A nanobody against a YdeI/OmpD-associated protein

The target is a Bacillales protein of the YdeI or OmpD-associated family, annotated as a bacteriocin-protection protein, and the sequence used may represent a single domain.

Target sequence: MKFSRMVKLDDIYIIVGLKQQTVRKKSTASSQRVKDYIDDIPKIEEDLADVPKELAFYQSLTSGYKKDWARYVYSAKQEATREKRRQEMKEILSLGFKTKELYRQGK

Starting nanobody: QVQLQESGGGLVQAGGSLRLSCAASGSTSGINLMGWYRQAPGKQRELVAVIVDEATVYADSVKGRFTISRDNAKNTVYLQMDSLRPEDTAVYYCNAQKAPFRGEEYWGQGTQVTVSS

The site is mostly helical, comprising the target's Pro52 to Phe57, Gln59, Ser60 and Leu93 to Leu95, with Gly96 in a loop. Residues are numbered sequentially along each chain, not by an antibody scheme. All structures and binding changes here come from a computational model, and none is measured.

At the start, the target's Lys53 meets the nanobody's Leu33, Gln97, Phe101 and Glu105. Val52, Ala55 and Val57 of CDR2 lie along the same target helix, and framework Leu47 rests on the target's Pro52. Each step makes substitutions in the parent, the best nanobody so far, and is compared with it.

With Glu54→Asp/Gln97→Asn in place, predicted binding is stronger than for the starting design. Nanobody position 54, in CDR2, makes no lasting contact in either form. In CDR3, Asn97 keeps the hydrogen bond that glutamine made to the target's Lys53 and also packs against it, while the nanobody's Asn95 gains a hydrogen bond to the same lysine. The shorter amide may let the loop close more snugly around it, although neither substitution is tested alone. This variant becomes the parent.

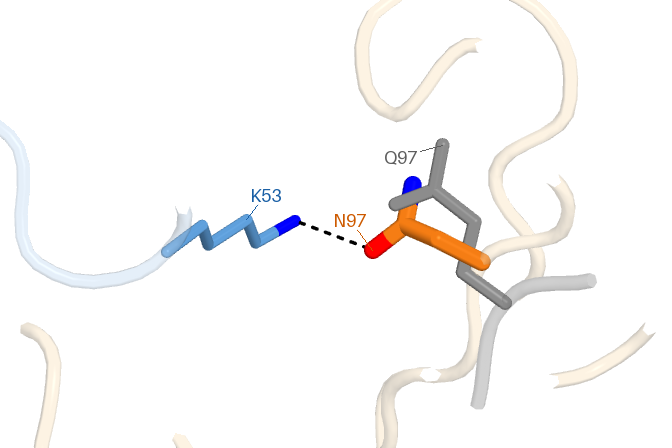
Gln97→Asn beside the target's Lys53, with the old side chain gray, the new one orange and target residues blue. Each close-up shows one of several predicted models, with close polar atoms joined by dashes; the text follows the consensus of the predictions, so the two can differ.

Following Ala99→Pro/Gly103→Ser, the complex shows essentially unchanged predicted binding. In CDR3, Ala99 only grazes the target's Leu95 and Gly96, whereas proline settles against Gly96. Position 103 stays clear of the target. Both substitutions restrict backbone freedom, but no net benefit appears, and the parent stays.

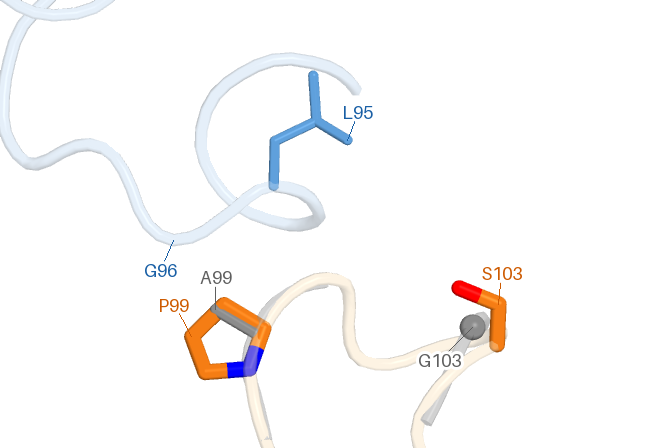
Ala99→Pro/Gly103→Ser near the target's Leu95 and Gly96, with the parent overlaid on the new pose.

Against the target, Ile31→Leu/Leu33→Ile makes for a binder predicted to match the parent. Both are exchanges of isomers in CDR1. Position 31 has no steady contact before or after, and Ile33 lies against the target's Lys53 as leucine did. Either shape seems able to cover the lysine's hydrocarbon stem. The pair is not kept.

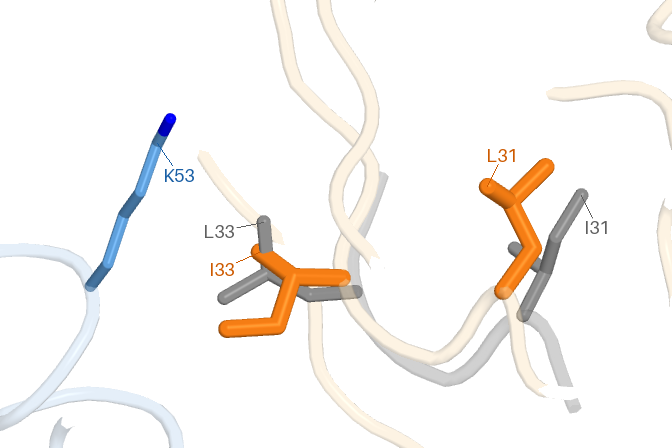
Leu33→Ile and Ile31→Leu, shown with the target's Lys53.

With Leu33→Ile/Ala99→Pro, computed binding is about the same as for the parent. Ile33 preserves the packing on the target's Lys53, and Pro99 again turns a glancing contact into a closer one with the target's Gly96. This small addition at the edge of the site apparently counts for little, and the parent remains.

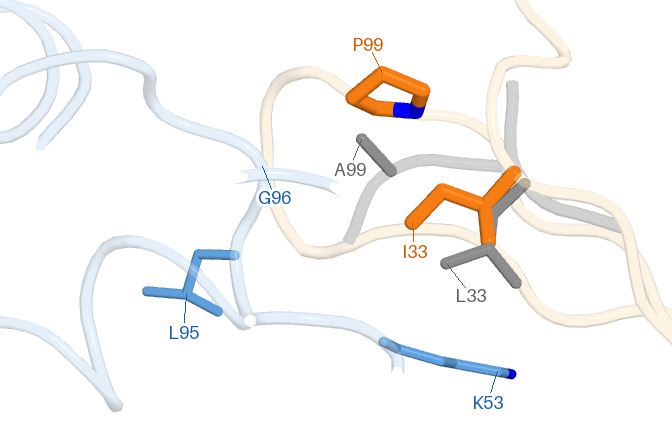
Ala99→Pro and Leu33→Ile with the target's Lys53, Leu95 and Gly96.

Following Asn97→Ser/Phe101→Leu, the modelled complex shows impaired binding. Ser97 scarcely reaches the target's Lys53, losing asparagine's hydrogen bond and packing. In the parent, Phe101 of CDR3 lies against the target's Phe57 and Ser94 and forms a backbone-to-backbone hydrogen bond with Ser94. Leucine keeps none of this and merely brushes the target's Leu95. The nanobody's Pro100 slips from Leu95 to Gly96, and its Tyr37 gains a hydrogen bond to Lys53. Both smaller side chains probably leave CDR3 less well seated, though their shares of the loss cannot be separated. The variant is dropped.

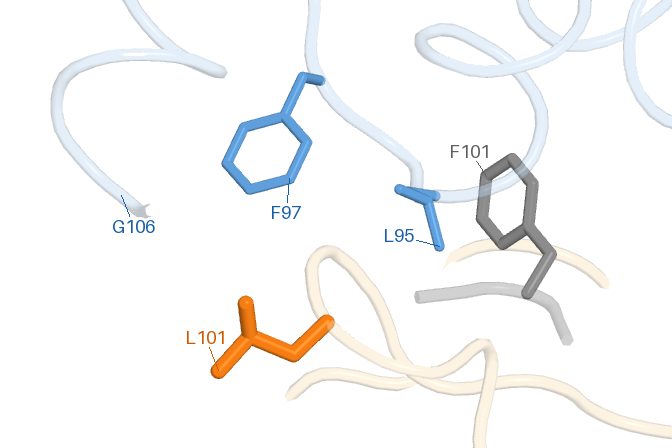
Phe101→Leu with the target's Leu95, Phe97 and Gly106, the parent being overlaid on the new pose.

Asp53→Val/Arg102→His makes for an unchanged binder in the prediction. In CDR2, Val53 packs against the target's Ser60, which aspartate only skimmed. In CDR3, Arg102 rested on the target's Ser94, while histidine instead contacts and hydrogen-bonds to the target's Glu54. Gains and losses may cancel, and the parent is retained.

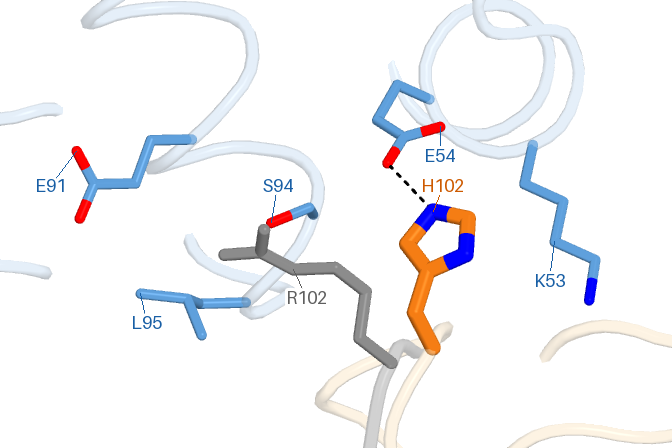
Arg102→His among the target's Lys53, Glu54, Glu91, Ser94 and Leu95.

With Val52→Phe/Arg102→Ile in place, predicted binding is far weaker than for the parent. Phe52 meets the same target residues as valine, namely Ala56, Phe57 and Ser60. Ile102 keeps the contact with the target's Ser94, adding a backbone hydrogen bond to it and packing on Lys53, and the nanobody's Val50 reaches the target's Pro52. These contacts do not explain the loss. An aromatic ring may be too bulky for valine's place against the helix, but the removal of arginine could also matter. Neither substitution is kept.

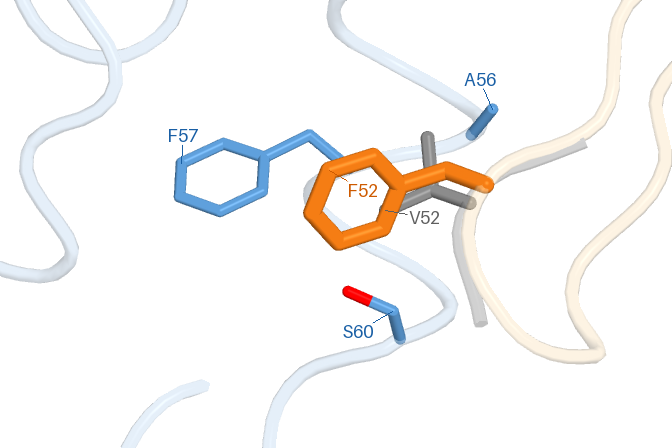
Val52→Phe facing the target's Ala56, Phe57 and Ser60.

Following Val52→Gln/Phe101→Pro, the complex shows severely impaired predicted binding, and the model finds no reliable arrangement for it. New contacts therefore cannot be assigned. Both original residues touch the target's Phe57. Glutamine would bring a polar amide to a largely nonpolar patch, while proline lacks both the aromatic ring and a backbone NH, so either could be disruptive. The parent stands.

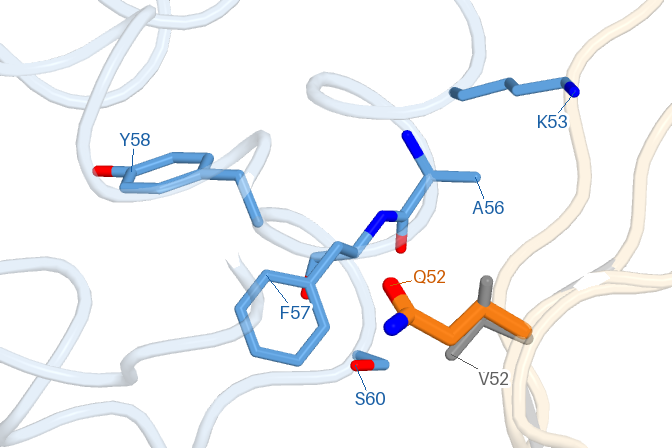
Val52→Gln overlaid on the parent's pose, with the target's Lys53, Ala56, Phe57, Tyr58 and Ser60.

Against the target, Asn95→Asp/Pro100→Ile makes for a much worse predicted binder. Asp95 upgrades the hydrogen bond with the target's Lys53 to a salt bridge, but the pose shifts. Where Pro100 sat against the target's Leu95, isoleucine makes only faint contacts with Lys53 and Leu93 through Gly96. The nanobody's Phe101 loses its packing on Phe57 and Ser94 along with its backbone hydrogen bond. Proline may be holding CDR3 in shape, or the new charge may pull the loop out of position. In either case the salt bridge does not compensate, and the pair is discarded.

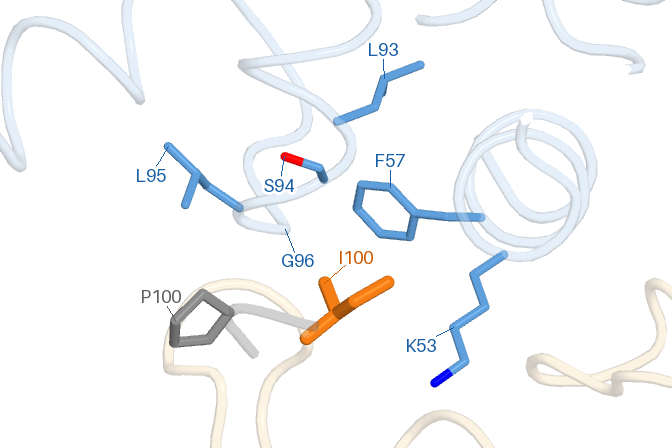
Pro100→Ile with the target's Lys53, Phe57 and Leu93 through Gly96.

With Ala99→Pro alone, predicted binding is weaker than for the parent. This time proline, like alanine, only brushes the target's Leu95 and Gly96, so the contacts offer no clear cause. Its backbone constraint may carry a cost that was offset in the earlier pairs, where it packed against Gly96. Alanine stays.

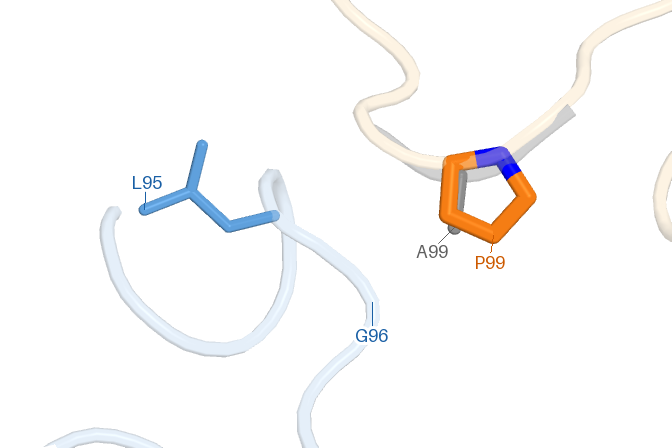
Ala99→Pro beside the target's Leu95 and Gly96.

Following Leu33→Ile/Val52→Ala, the modelled complex shows greatly impaired binding. Ile33 still covers the target's Lys53, but Ala52 reaches only Ala56, giving up valine's contacts with Phe57 and Ser60. Since Ile33 was tolerated in two other pairs, the truncation is the likelier cause. Larger, polar and smaller replacements for Val52 have all accompanied large predicted losses, which suggests a close fit, although each came with a second substitution. The parent is unchanged.

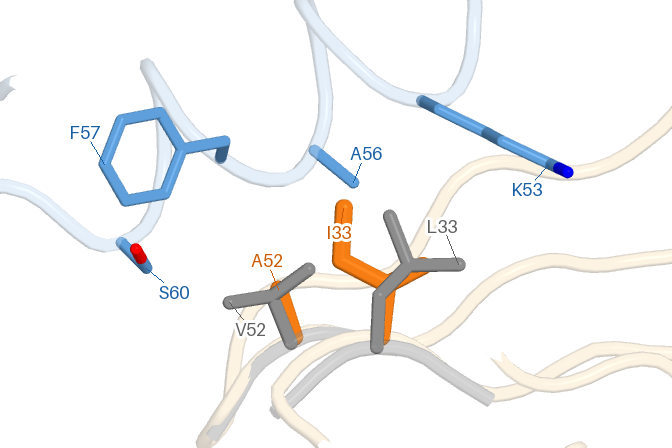
Val52→Ala and Leu33→Ile with the target's Lys53, Ala56, Phe57 and Ser60.

Asn97→Arg/Phe101→Arg makes for a far worse binder in the model, with no dependable pose from which to read contacts. In the parent, Asn97 hydrogen-bonds to the target's Lys53 and Phe101 lies on Phe57 and Ser94. Two long cations near the lysine would plausibly repel it while removing a hydrogen-bond acceptor and an aromatic surface. The variant is set aside.

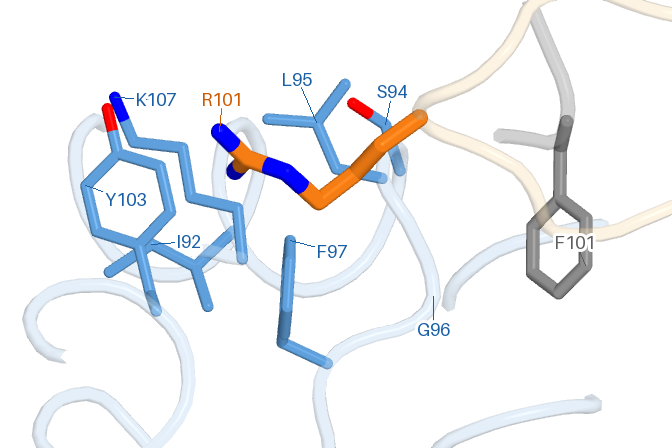
Phe101→Arg overlaid on the parent's pose, with the target's Ile92, Ser94 through Phe97, Tyr103 and Lys107.

With Asn32→Leu in place, predicted binding is stronger than for the parent. In CDR1, asparagine hardly touched the target's Phe57, whereas leucine packs against it. The nanobody's Phe101 also gains contacts with the target's Glu54 and Leu93. A nonpolar side chain suits an aromatic neighbor, and it probably completes a hydrophobic cluster with Val52 and Phe101. The gain belongs to this single substitution, and the variant becomes the parent.

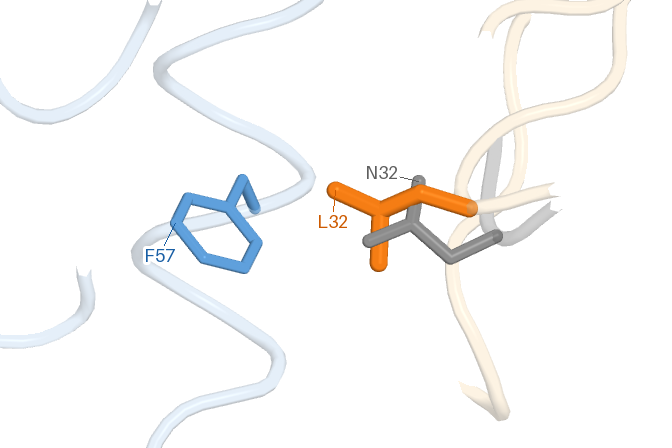
Asn32→Leu beside the target's Phe57, with the preceding design overlaid on the new pose.

Following Asp53→Asn, the complex shows sharply impaired predicted binding. Both side chains make only marginal contact with the target's Ser60, so the contacts do not account for the result. The substitution removes a negative charge, but uncharged valine was tolerated here alongside Arg102→His in an earlier parent, so a simple need for charge is not established. Aspartate is retained.

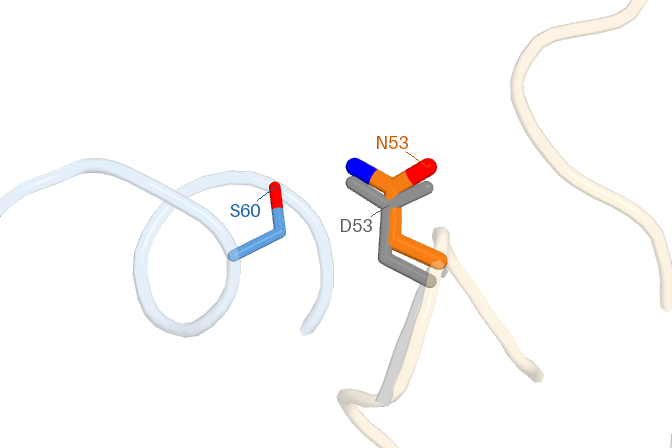
Asp53→Asn beside the target's Ser60.

Against the target, Asp53→Gly/Thr56→Ile makes for a worse predicted binder. Gly53 loses the faint contact with the target's Ser60, and position 56, also in CDR2, trades a light touch on the target's Met6 for one on Gln59. Such slight contacts explain little. Glycine may loosen the loop that presents Val52, but its effect is not isolated. The pair is not adopted.

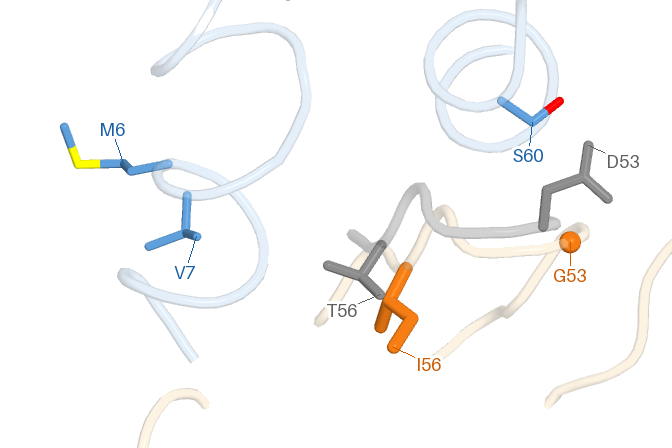
Thr56→Ile and Asp53→Gly with the target's Met6, Val7 and Ser60.

With Leu33→Ile/Gly103→Ser in place, computed binding is stronger than for the parent. Ile33 packs on the target's Lys53 as leucine did, and position 103 still has no steady contact, leaving the gain unexplained by contacts. Each substitution appeared earlier in pairs that made no predicted difference, so the benefit may depend on their combination or on the neighboring Leu32. Both are kept.

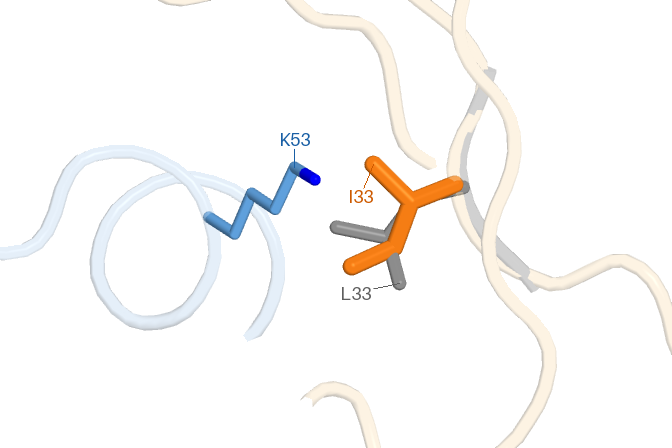
Leu33→Ile beside the target's Lys53.

This variant is the best design of the series. It carries Asn32→Leu/Leu33→Ile/Glu54→Asp/Gln97→Asn/Gly103→Ser, has a confidently modelled interface, and is predicted to bind far better than the starting nanobody.

Final nanobody: QVQLQESGGGLVQAGGSLRLSCAASGSTSGILIMGWYRQAPGKQRELVAVIVDDATVYADSVKGRFTISRDNAKNTVYLQMDSLRPEDTAVYYCNANKAPFRSEEYWGQGTQVTVSS

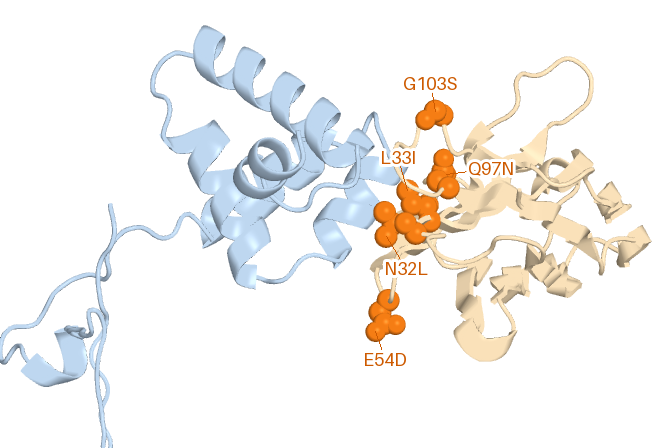
The final complex, with the target pale blue, the nanobody pale orange and the side chains that differ from the start as orange spheres.

The predictions favor a binder that surrounds the target's Lys53 and covers its Phe57. For the lysine, they favor short neutral amides at nanobody positions 95 and 97, a salt bridge from Glu105, and packing from Ile33 and Tyr37. For the phenylalanine, they favor leucine at 32, compact nonpolar valine at 52, and an aromatic ring at 101, whose backbone also bonds to the target's Ser94. The nanobody's Pro100 rests on the target's Leu95, while its Leu47, Val50, Ala55 and Val57 line the helix from Pro52 to Ser60.

The predictions disfavor asparagine at nanobody position 53 and proline alone at 99. On the evidence of paired substitutions, they also argue against changing the size or polarity of Val52, replacing Phe101, putting serine or arginine at 97, and combining aspartate at 95 with isoleucine at 100. An added contact or salt bridge is not expected to help if it comes at the cost of the packing around Phe57.